Designing a minibinder against a LAGLIDADG homing endonuclease domain

A loop arginine, long and positively charged, stands out beside the phenylalanine, leucines and proline of this binding site. The target is a homing endonuclease LAGLIDADG domain-containing protein from a Marinimicrobia bacterium, possibly just one domain of it, and the binder is a helical protein of 78 residues. All structures and effects here come from computation, not experiment.

Target sequence: MGRILGLFSMDEQARKEKILLCMPFSKLNFQVAISNFAGVVNDGSSEVFFLVPQAFFHMVRSIESCFLLPLLNIHIKRNGVPSKLFFKDYRDQQFFCGVDLNPCFNITSATIIKKLASNQRIGFKTLKSHRFFNIEIISKDIHSYYNKVKEILTNHTTKTLEEV

Starting design: MDIEGKEFKNVHELLNALLRLYYKSKEEGEYSKEEILKIARKEFRLFKKRNIGEKDSKEEKRFVREVEKLLLEFVEDD

Here is the predicted structure of the unmutated complex.
Amino acid sequence: MGRILGLFSMDEQARKEKILLCMPFSKLNFQVAISNFAGVVNDGSSEVFFLVPQAFFHMVRSIESCFLLPLLNIHIKRNGVPSKLFFKDYRDQQFFCGVDLNPCFNITSATIIKKLASNQRIGFKTLKSHRFFNIEIISKDIHSYYNKVKEILTNHTTKTLEEV
Amino acid sequence: MDIEGKEFKNVHELLNALLRLYYKSKEEGEYSKEEILKIARKEFRLFKKRNIGEKDSKEEKRFVREVEKLLLEFVEDD
């Protein structure tokens, strides 16, 4: 017990991990994501940021202890890629870990994760996903996908606690 | 906690500071909905004055305005 705080101080003080969760862009998937990830903040010393489509911003009132980042429609170009102005406002937000919670390939969320997450970029495995993510999850459905995401995030937290 | 007088580097820092004020006020009852809206309008006005100058594009001004609208609707429609 008394040495656990010492271990946290050595690792946690050297790194402050910012985690970006890019919420899915369909309403049904968004509701599943909320049910899976609304409680993530309660467990961690990490800063968790939810990137939320403008259309669903009213749906995140239940996520009181996290940071919310709106994805506004006005800054998404016709090809689906966010504008340079979108990224300019987020350039000071260096995320250690970014997760695309879309359970299929989406150029918008994939590009956001690629540009904003510096170390871990976690996403759904598709033919295009390797260009954007360095951790690709194979899954048959959204629930299995989110369970695997939670395992990765939990193992990261457990590994940090166990490291000396 | 007093948000007034703080400088925010970007609009999402301002947004999240106002959201924390909103949630704390719902929990503790310190501010009414109308007071939160009044504070939010003031803080966005100050942010725009401090951070949006003549060389900033029309699109950057629109981005800040749309974030303000989103927050005000979020608070008002609760």

The binder meets the target through its first and third helices and its tail. Each trial modifies the best design so far and is compared with it; mutations are dropped unless described as carried forward.

1. What do N10K, E66D and V67T do to the starting design? Prediction: Affinity decreases sharply. Binder Asn10 only grazes target Asp89, while the binder's Glu66 and Val67 lightly touch target Leu72. The variant has no reliable pose, and such faint original contacts do not explain the loss.

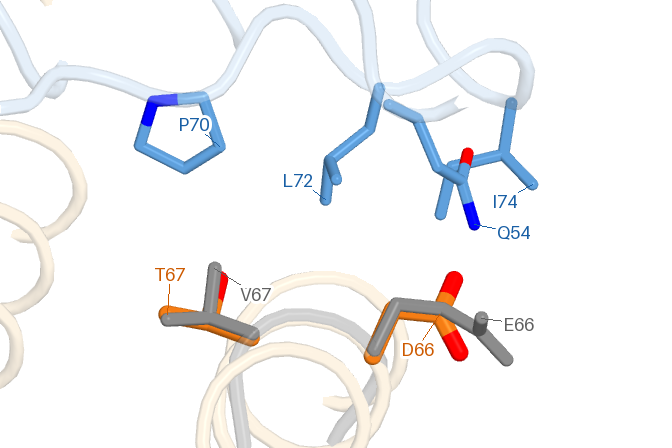
E66D and V67T laid onto the earlier pose by target Gln54, Pro70, Leu72 and Ile74, with old side chains gray, new ones orange and target residues blue. Only one of the repeated predictions is pictured each time, with dashes for its possible hydrogen bonds; the text counts only contacts that most of the models share.

2. How does the design fare with N16F and D78Y? Prediction: It is a far poorer predicted binder, with no convincing placement. Binder Asn16 hydrogen-bonds to the backbone of target Leu68 and rests on target Phe67; binder Asp78 forms a salt bridge with target Arg61. Phenylalanine cannot make that hydrogen bond and tyrosine lacks the charge, so either could be responsible.

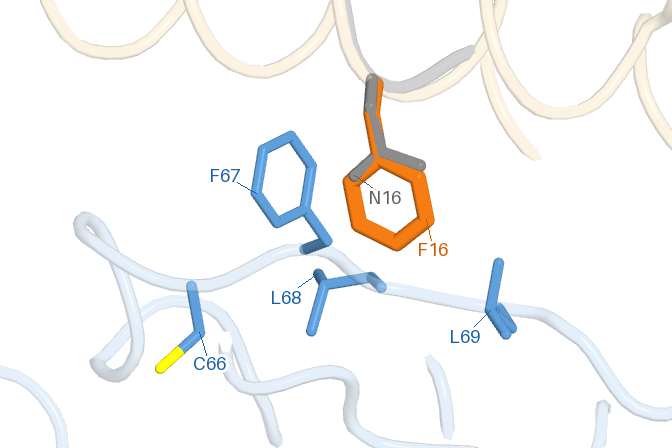
N16F laid onto the earlier pose beside target Phe67 and Leu68.

3. What follows from L15E, D56N and E73D? Prediction: These mutations are expected to hurt badly, and no dependable pose emerges. Binder Leu15 lies against target Pro70, whereas the other two positions make little or no contact. A charge on that nonpolar surface is the likeliest cause.

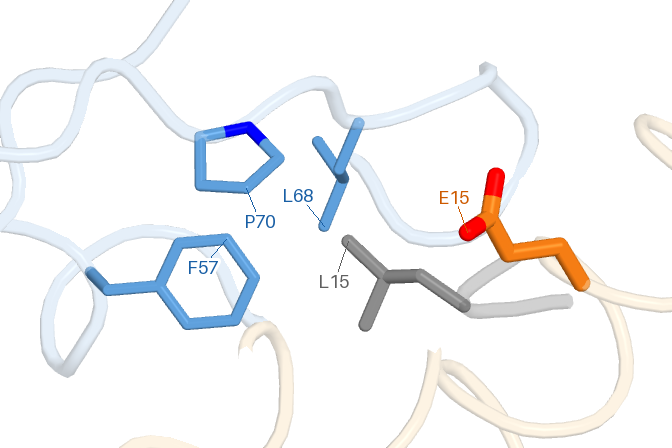
L15E with target Phe57, Leu68 and Pro70.

4. What is the effect of Y23R, E68L and D77N? Prediction: Predicted affinity increases. Binder Tyr23 hydrogen-bonds to the backbone of target Arg61; Arg23 bonds to the backbone of target Ile63 instead and still lies against target Glu64, whose charge may suit it. Binder position 68 stays off the interface, position 77 still brushes target Arg61, and binder His12 loses a hydrogen bond to target Gln93. No single mutation can be credited, and all three are carried forward.

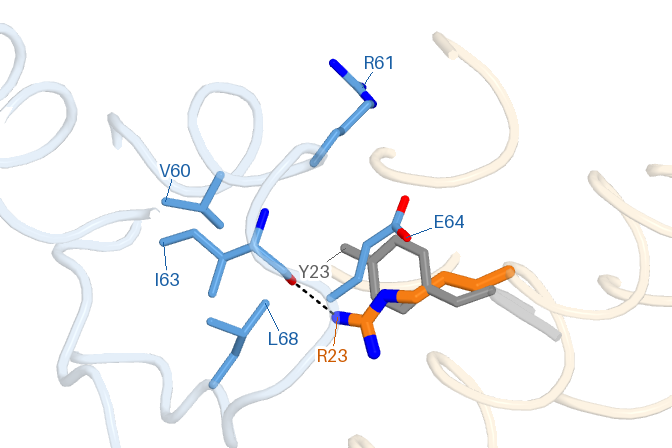
Y23R with target Arg61, Ile63 and Glu64.

5. How do F63L, E73S and N77L compare? Prediction: Binding is expected to be about the same. Binder Phe63 covers target Leu72, His75 and Asp89, while the smaller leucine sits against target His75 and Leu85. Binder positions 73 and 77 still only skim target Arg61. The aromatic ring appears dispensable.

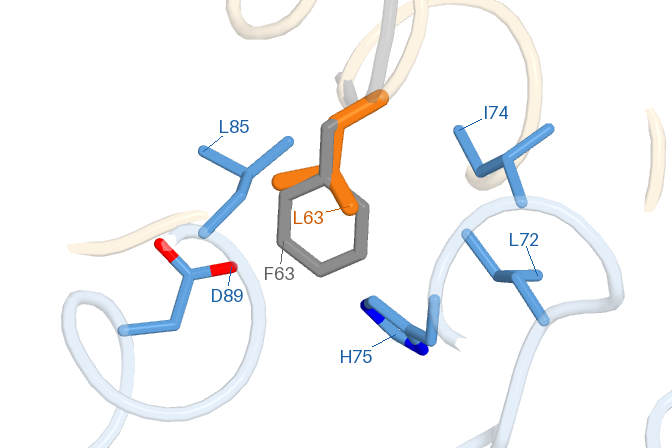
F63L with target Leu72, His75, Leu85 and Asp89.

6. What happens with R23Y and E60R? Prediction: Predicted affinity barely moves. Binder Tyr23 keeps contact with target Glu64 but lacks the backbone bond to target Ile63. At binder position 60, a salt bridge with target Lys88 gives way to a positive charge near target Arg91. Binder Glu59 gains contact with target Leu85, which may compensate, but neither lost bond looks essential.

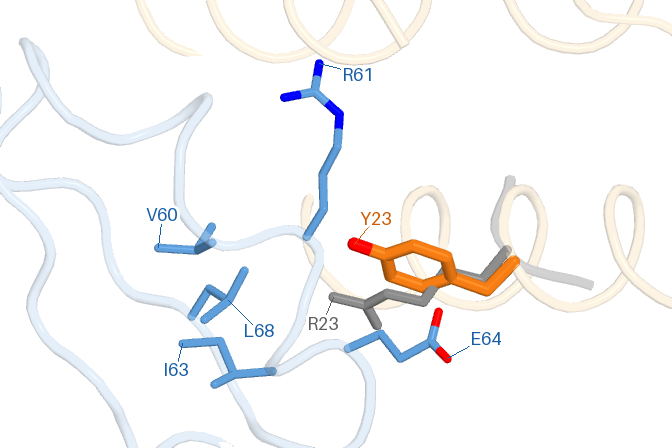
R23Y with target Arg61, Ile63 and Glu64.

7. Where do L19D and F63Y leave the design? Prediction: They are predicted to impair binding severely. Binder Leu19 nestles against target Leu68, which the short, charged aspartate hardly reaches. Binder Tyr63 broadens its contacts and hydrogen-bonds to target Asp89, as binder His12 now does through that residue's backbone. The lost leucine pairing probably outweighs these gains, though tyrosine may contribute to the decline.

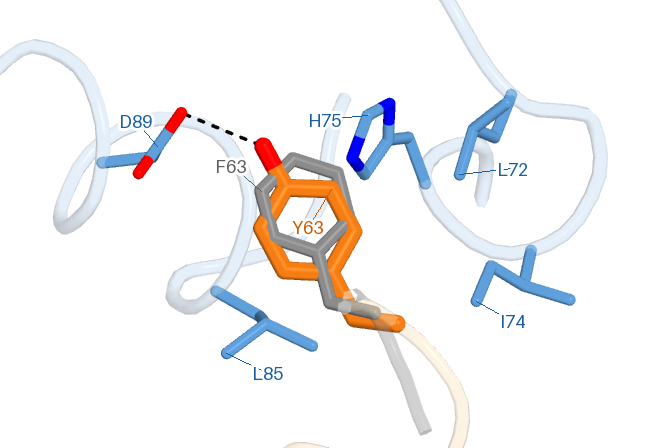
F63Y with target Leu72, Ile74, His75, Leu85 and Asp89.

8. What comes of R23D and F74V? Prediction: The variant is a comparable predicted binder. Binder Asp23 gives up the contacts with target Ile63 and Glu64. Binder Val74 still meets target Phe57 and adds target His58, but loses phenylalanine's packing and backbone hydrogen bond with target Arg61. Binder Leu19 also slips from target Leu68, while binder Glu59 gains target Leu85. The contacts do not explain why so many losses cost so little.

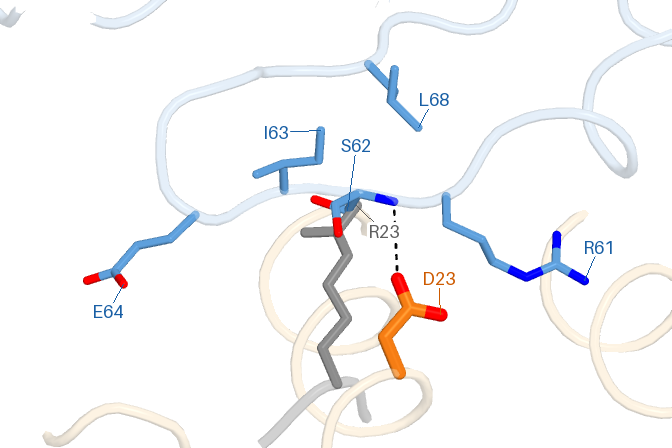
R23D with target Arg61, Ser62, Ile63 and Glu64.

9. What do L19M, E60Q and F74L bring? Prediction: Predicted affinity decreases. Binder Met19 preserves the contact with target Leu68, and binder Leu74 holds target Arg61 but trades target Phe57 for His58. Binder Gln60 loses the salt bridge to target Lys88 and most contact with target Leu85. Since trial 6 tolerates losing that bridge, reduced packing on target Phe57 or Leu85 is the more plausible cause.

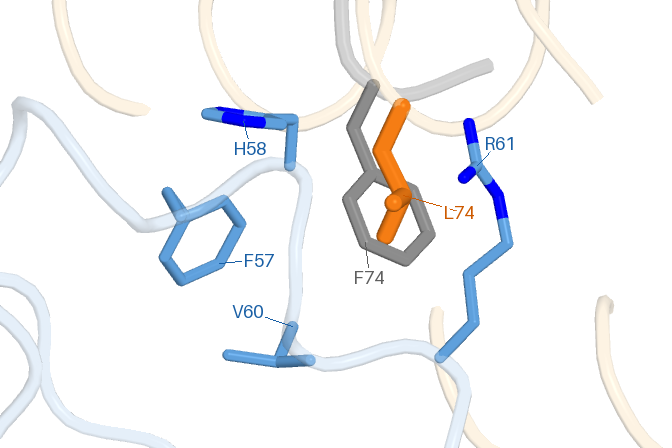
F74L with target Phe57, His58, Val60 and Arg61.

10. How does the design respond to E60Q, R62N and D78H? Prediction: It becomes a poorer predicted binder. Binder Gln60 again withdraws from target Lys88 and Leu85, binder Asn62 scarcely reaches the target's Ile74 where arginine rests on it, and binder His78 loses the salt bridge to target Arg61. New backbone hydrogen bonds, from binder Arg23 to target Glu64 and binder Asn77 to target Arg61, apparently cannot offset these losses.

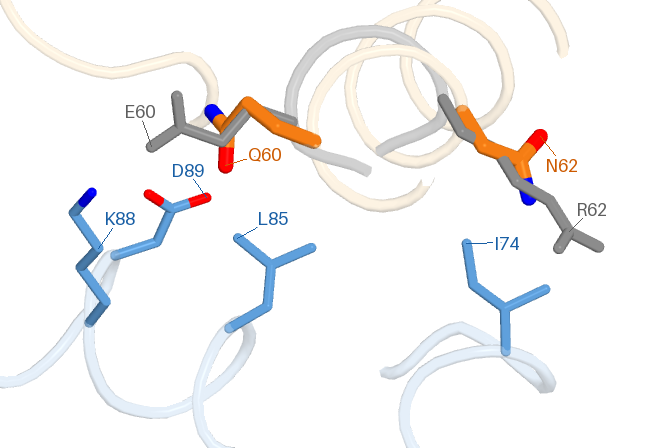
E60Q and R62N with target Ile74, Leu85, Lys88 and Asp89.

11. What is the result of L70F and F74E? Prediction: Binding is expected to suffer greatly, and the variant finds no trustworthy pose. The binder's Leu70 and Phe74 both press on target Phe57, with the leucine also touching target Pro70. A bulkier ring may crowd this patch, and glutamate brings charge to a greasy surface; either could be the problem.

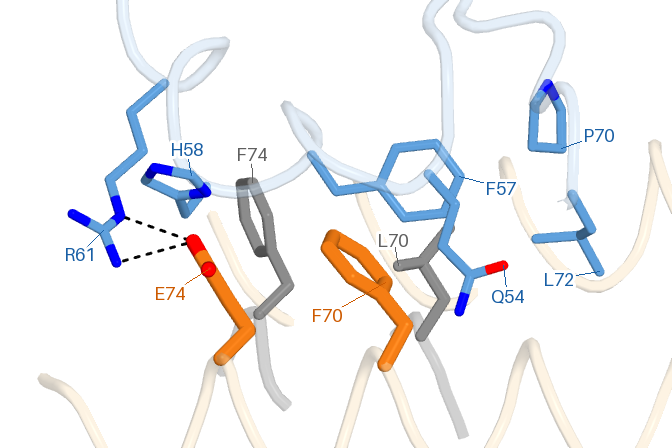
L70F and F74E with target Phe57, Arg61 and Pro70.

12. What do E60A and F63A do? Prediction: The pair is predicted to improve binding. Binder Ala60 keeps contact with target Leu85 without the salt bridge to target Lys88, and binder Ala63 only grazes target Leu72, Ile74 and His75. Binder Glu59 now hydrogen-bonds to target Ser83 and lies against target His75 and Leu85. Smaller side chains may let the third helix settle more favorably. Both mutations are carried forward, their separate effects unknown.

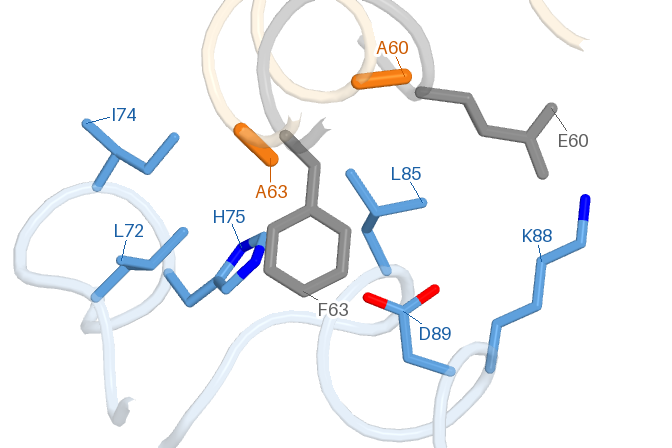
F63A and E60A with target Leu72, His75, Leu85 and Lys88.

13. How do E43L, E66D and F74Y fare? Prediction: Predicted affinity falls steeply, with no reliable pose. Binder Glu43, in the second helix, has no steady target contact. In the best design so far, binder Glu66 hydrogen-bonds to target Gln54, and binder Phe74 lies against target Phe57, Val60 and Arg61. A shorter acid or an added hydroxyl could disturb these contacts, but the cause is unresolved.

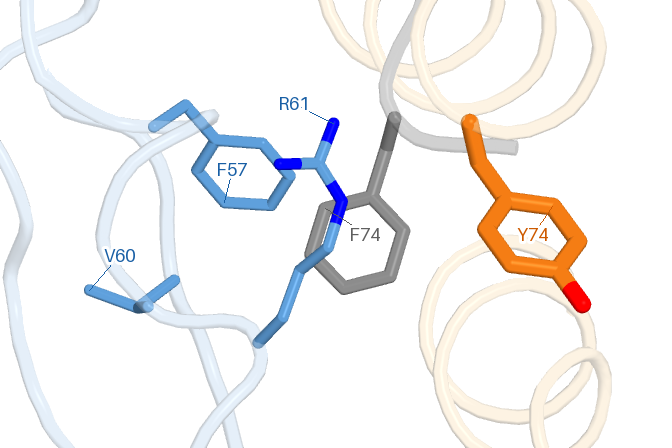
F74Y laid onto the earlier pose by target Phe57, Val60 and Arg61.

14. What about D2N, N10K and F74Y? Prediction: They are expected to make little difference. Binder Tyr74 retains target Phe57 and Arg61, including the backbone hydrogen bond, though it loses target Val60, and binder His12 leaves target Pro70. Binder positions 2 and 10 remain peripheral. Tyrosine alone therefore seems unlikely to explain trial 13.

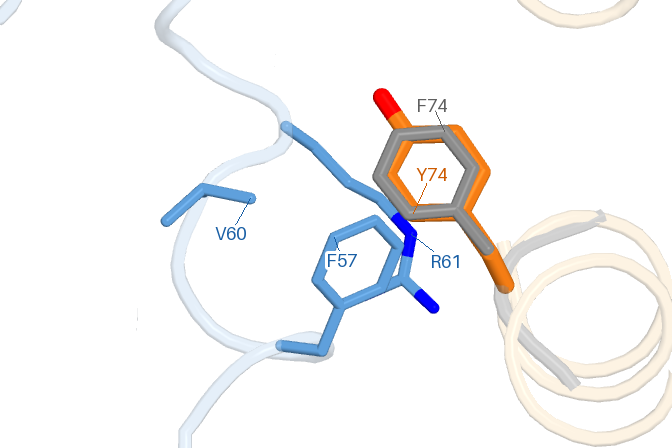
F74Y with target Phe57, Val60 and Arg61.

15. What follows from R23N and A63L? Prediction: The variant is a much poorer predicted binder and cannot be placed with confidence. It removes binder Arg23, which contacts target Ile63 and Glu64, and adds bulk near target His75. Yet trials 5 and 8 tolerate leucine at binder position 63 and a short side chain at 23, so the combination, or the new setting with binder Ala60, may matter.

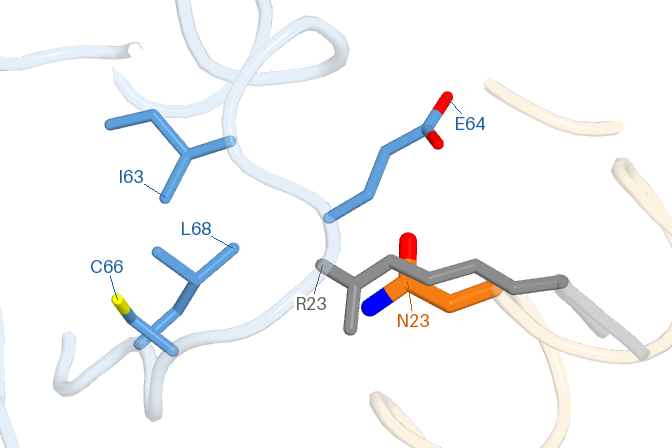
R23N laid onto the earlier pose by target Ile63 and Glu64.

16. What is the effect of L15E and A63V? Prediction: They are expected to hurt considerably, leaving no credible pose. Binder Leu15 again gives way to a charge beside target Pro70, echoing trial 3 and strengthening the case against glutamate here. Valine, less suited to helices than alanine, could add to the damage near target Leu72.

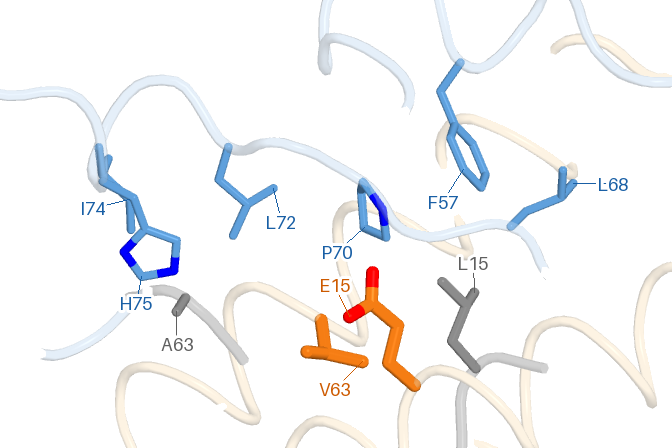
L15E and A63V laid onto the earlier pose by target Pro70, Leu72 and His75.

17. What happens with E66D and V67T? Prediction: Predicted affinity is essentially unchanged. Binder Asp66 stays on target Leu72 but loses the hydrogen bond to target Gln54, the more polar binder Thr67 loosens from target Leu72, and binder Asp78 loses its salt bridge. These contacts seem expendable here, so the collapses in trials 1 and 13 probably depend on the accompanying mutations or the parent design.

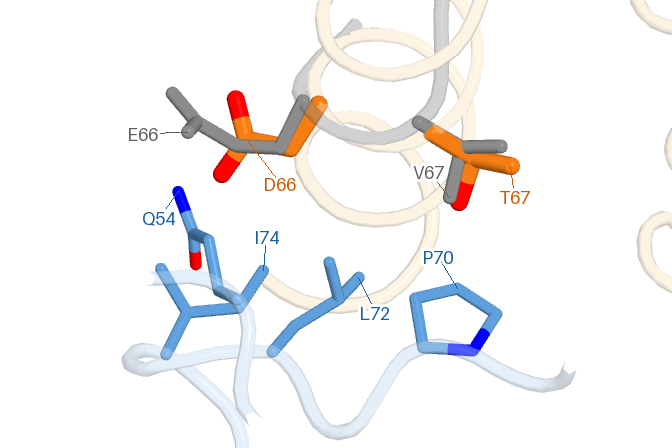
E66D and V67T with target Gln54, Pro70, Leu72 and Ile74.

18. How do L19D, E59Q and E73N compare? Prediction: They are predicted to impair binding. Binder Asp19 again barely reaches target Leu68. Binder Gln59 exchanges glutamate's hydrogen bonds with target His75 and Ser83 for one to the backbone of target Ile74, and binder Ala60 loses target Leu85. Binder position 73 remains marginal, so changes at 19 and 59 are the likelier causes.

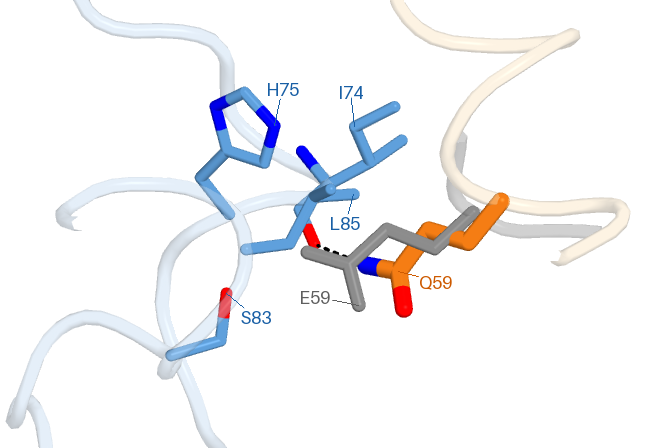
E59Q with target Ile74, His75, Ser83 and Leu85.

The best design overall comes from trial 12 and carries Y23R, E60A, F63A, E68L and D77N. It is a far better predicted binder than the start, with a confidently modelled interface.

Final design: MDIEGKEFKNVHELLNALLRLYRKSKEEGEYSKEEILKIARKEFRLFKKRNIGEKDSKEAKRAVREVLKLLLEFVEND

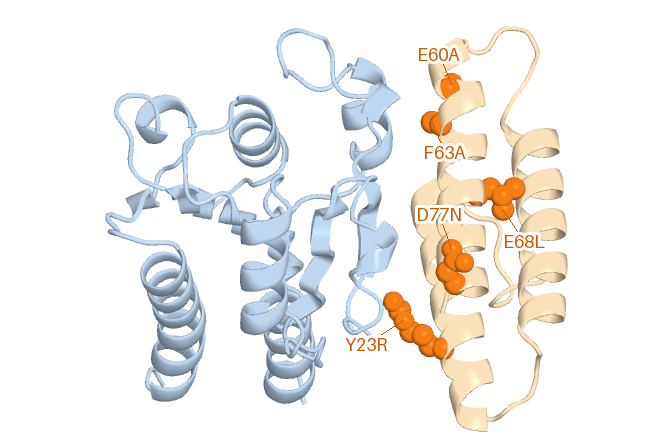
The final complex, with the target pale blue, the binder pale orange and side chains that differ from the start as orange spheres.

What does this target want? The predictions favor nonpolar side chains along its hydrophobic surface: binder Leu15 on target Pro70, binder Leu19 on target Leu68, and binder Leu70 and Phe74 on target Phe57, with tyrosine or valine tolerated at 74. Binder His12 adds packing on target Leu69, Pro70 and Tyr90. They also favor alanines together at binder positions 60 and 63, alongside a Glu59 that hydrogen-bonds to target His75 and Ser83.

Among the other polar residues, the predictions support keeping binder Asn16 for the backbone of target Leu68, binder Arg62 against target Ile74 and binder Asp78 by target Arg61, although none is tested alone. Binder positions 23 and 66 appear more forgiving. Acidic residues at binder positions 15 and 19 are the clearest things to avoid, and glutamine at 60 and the pairing of Phe70 with Glu74 also accompany weaker predicted binding.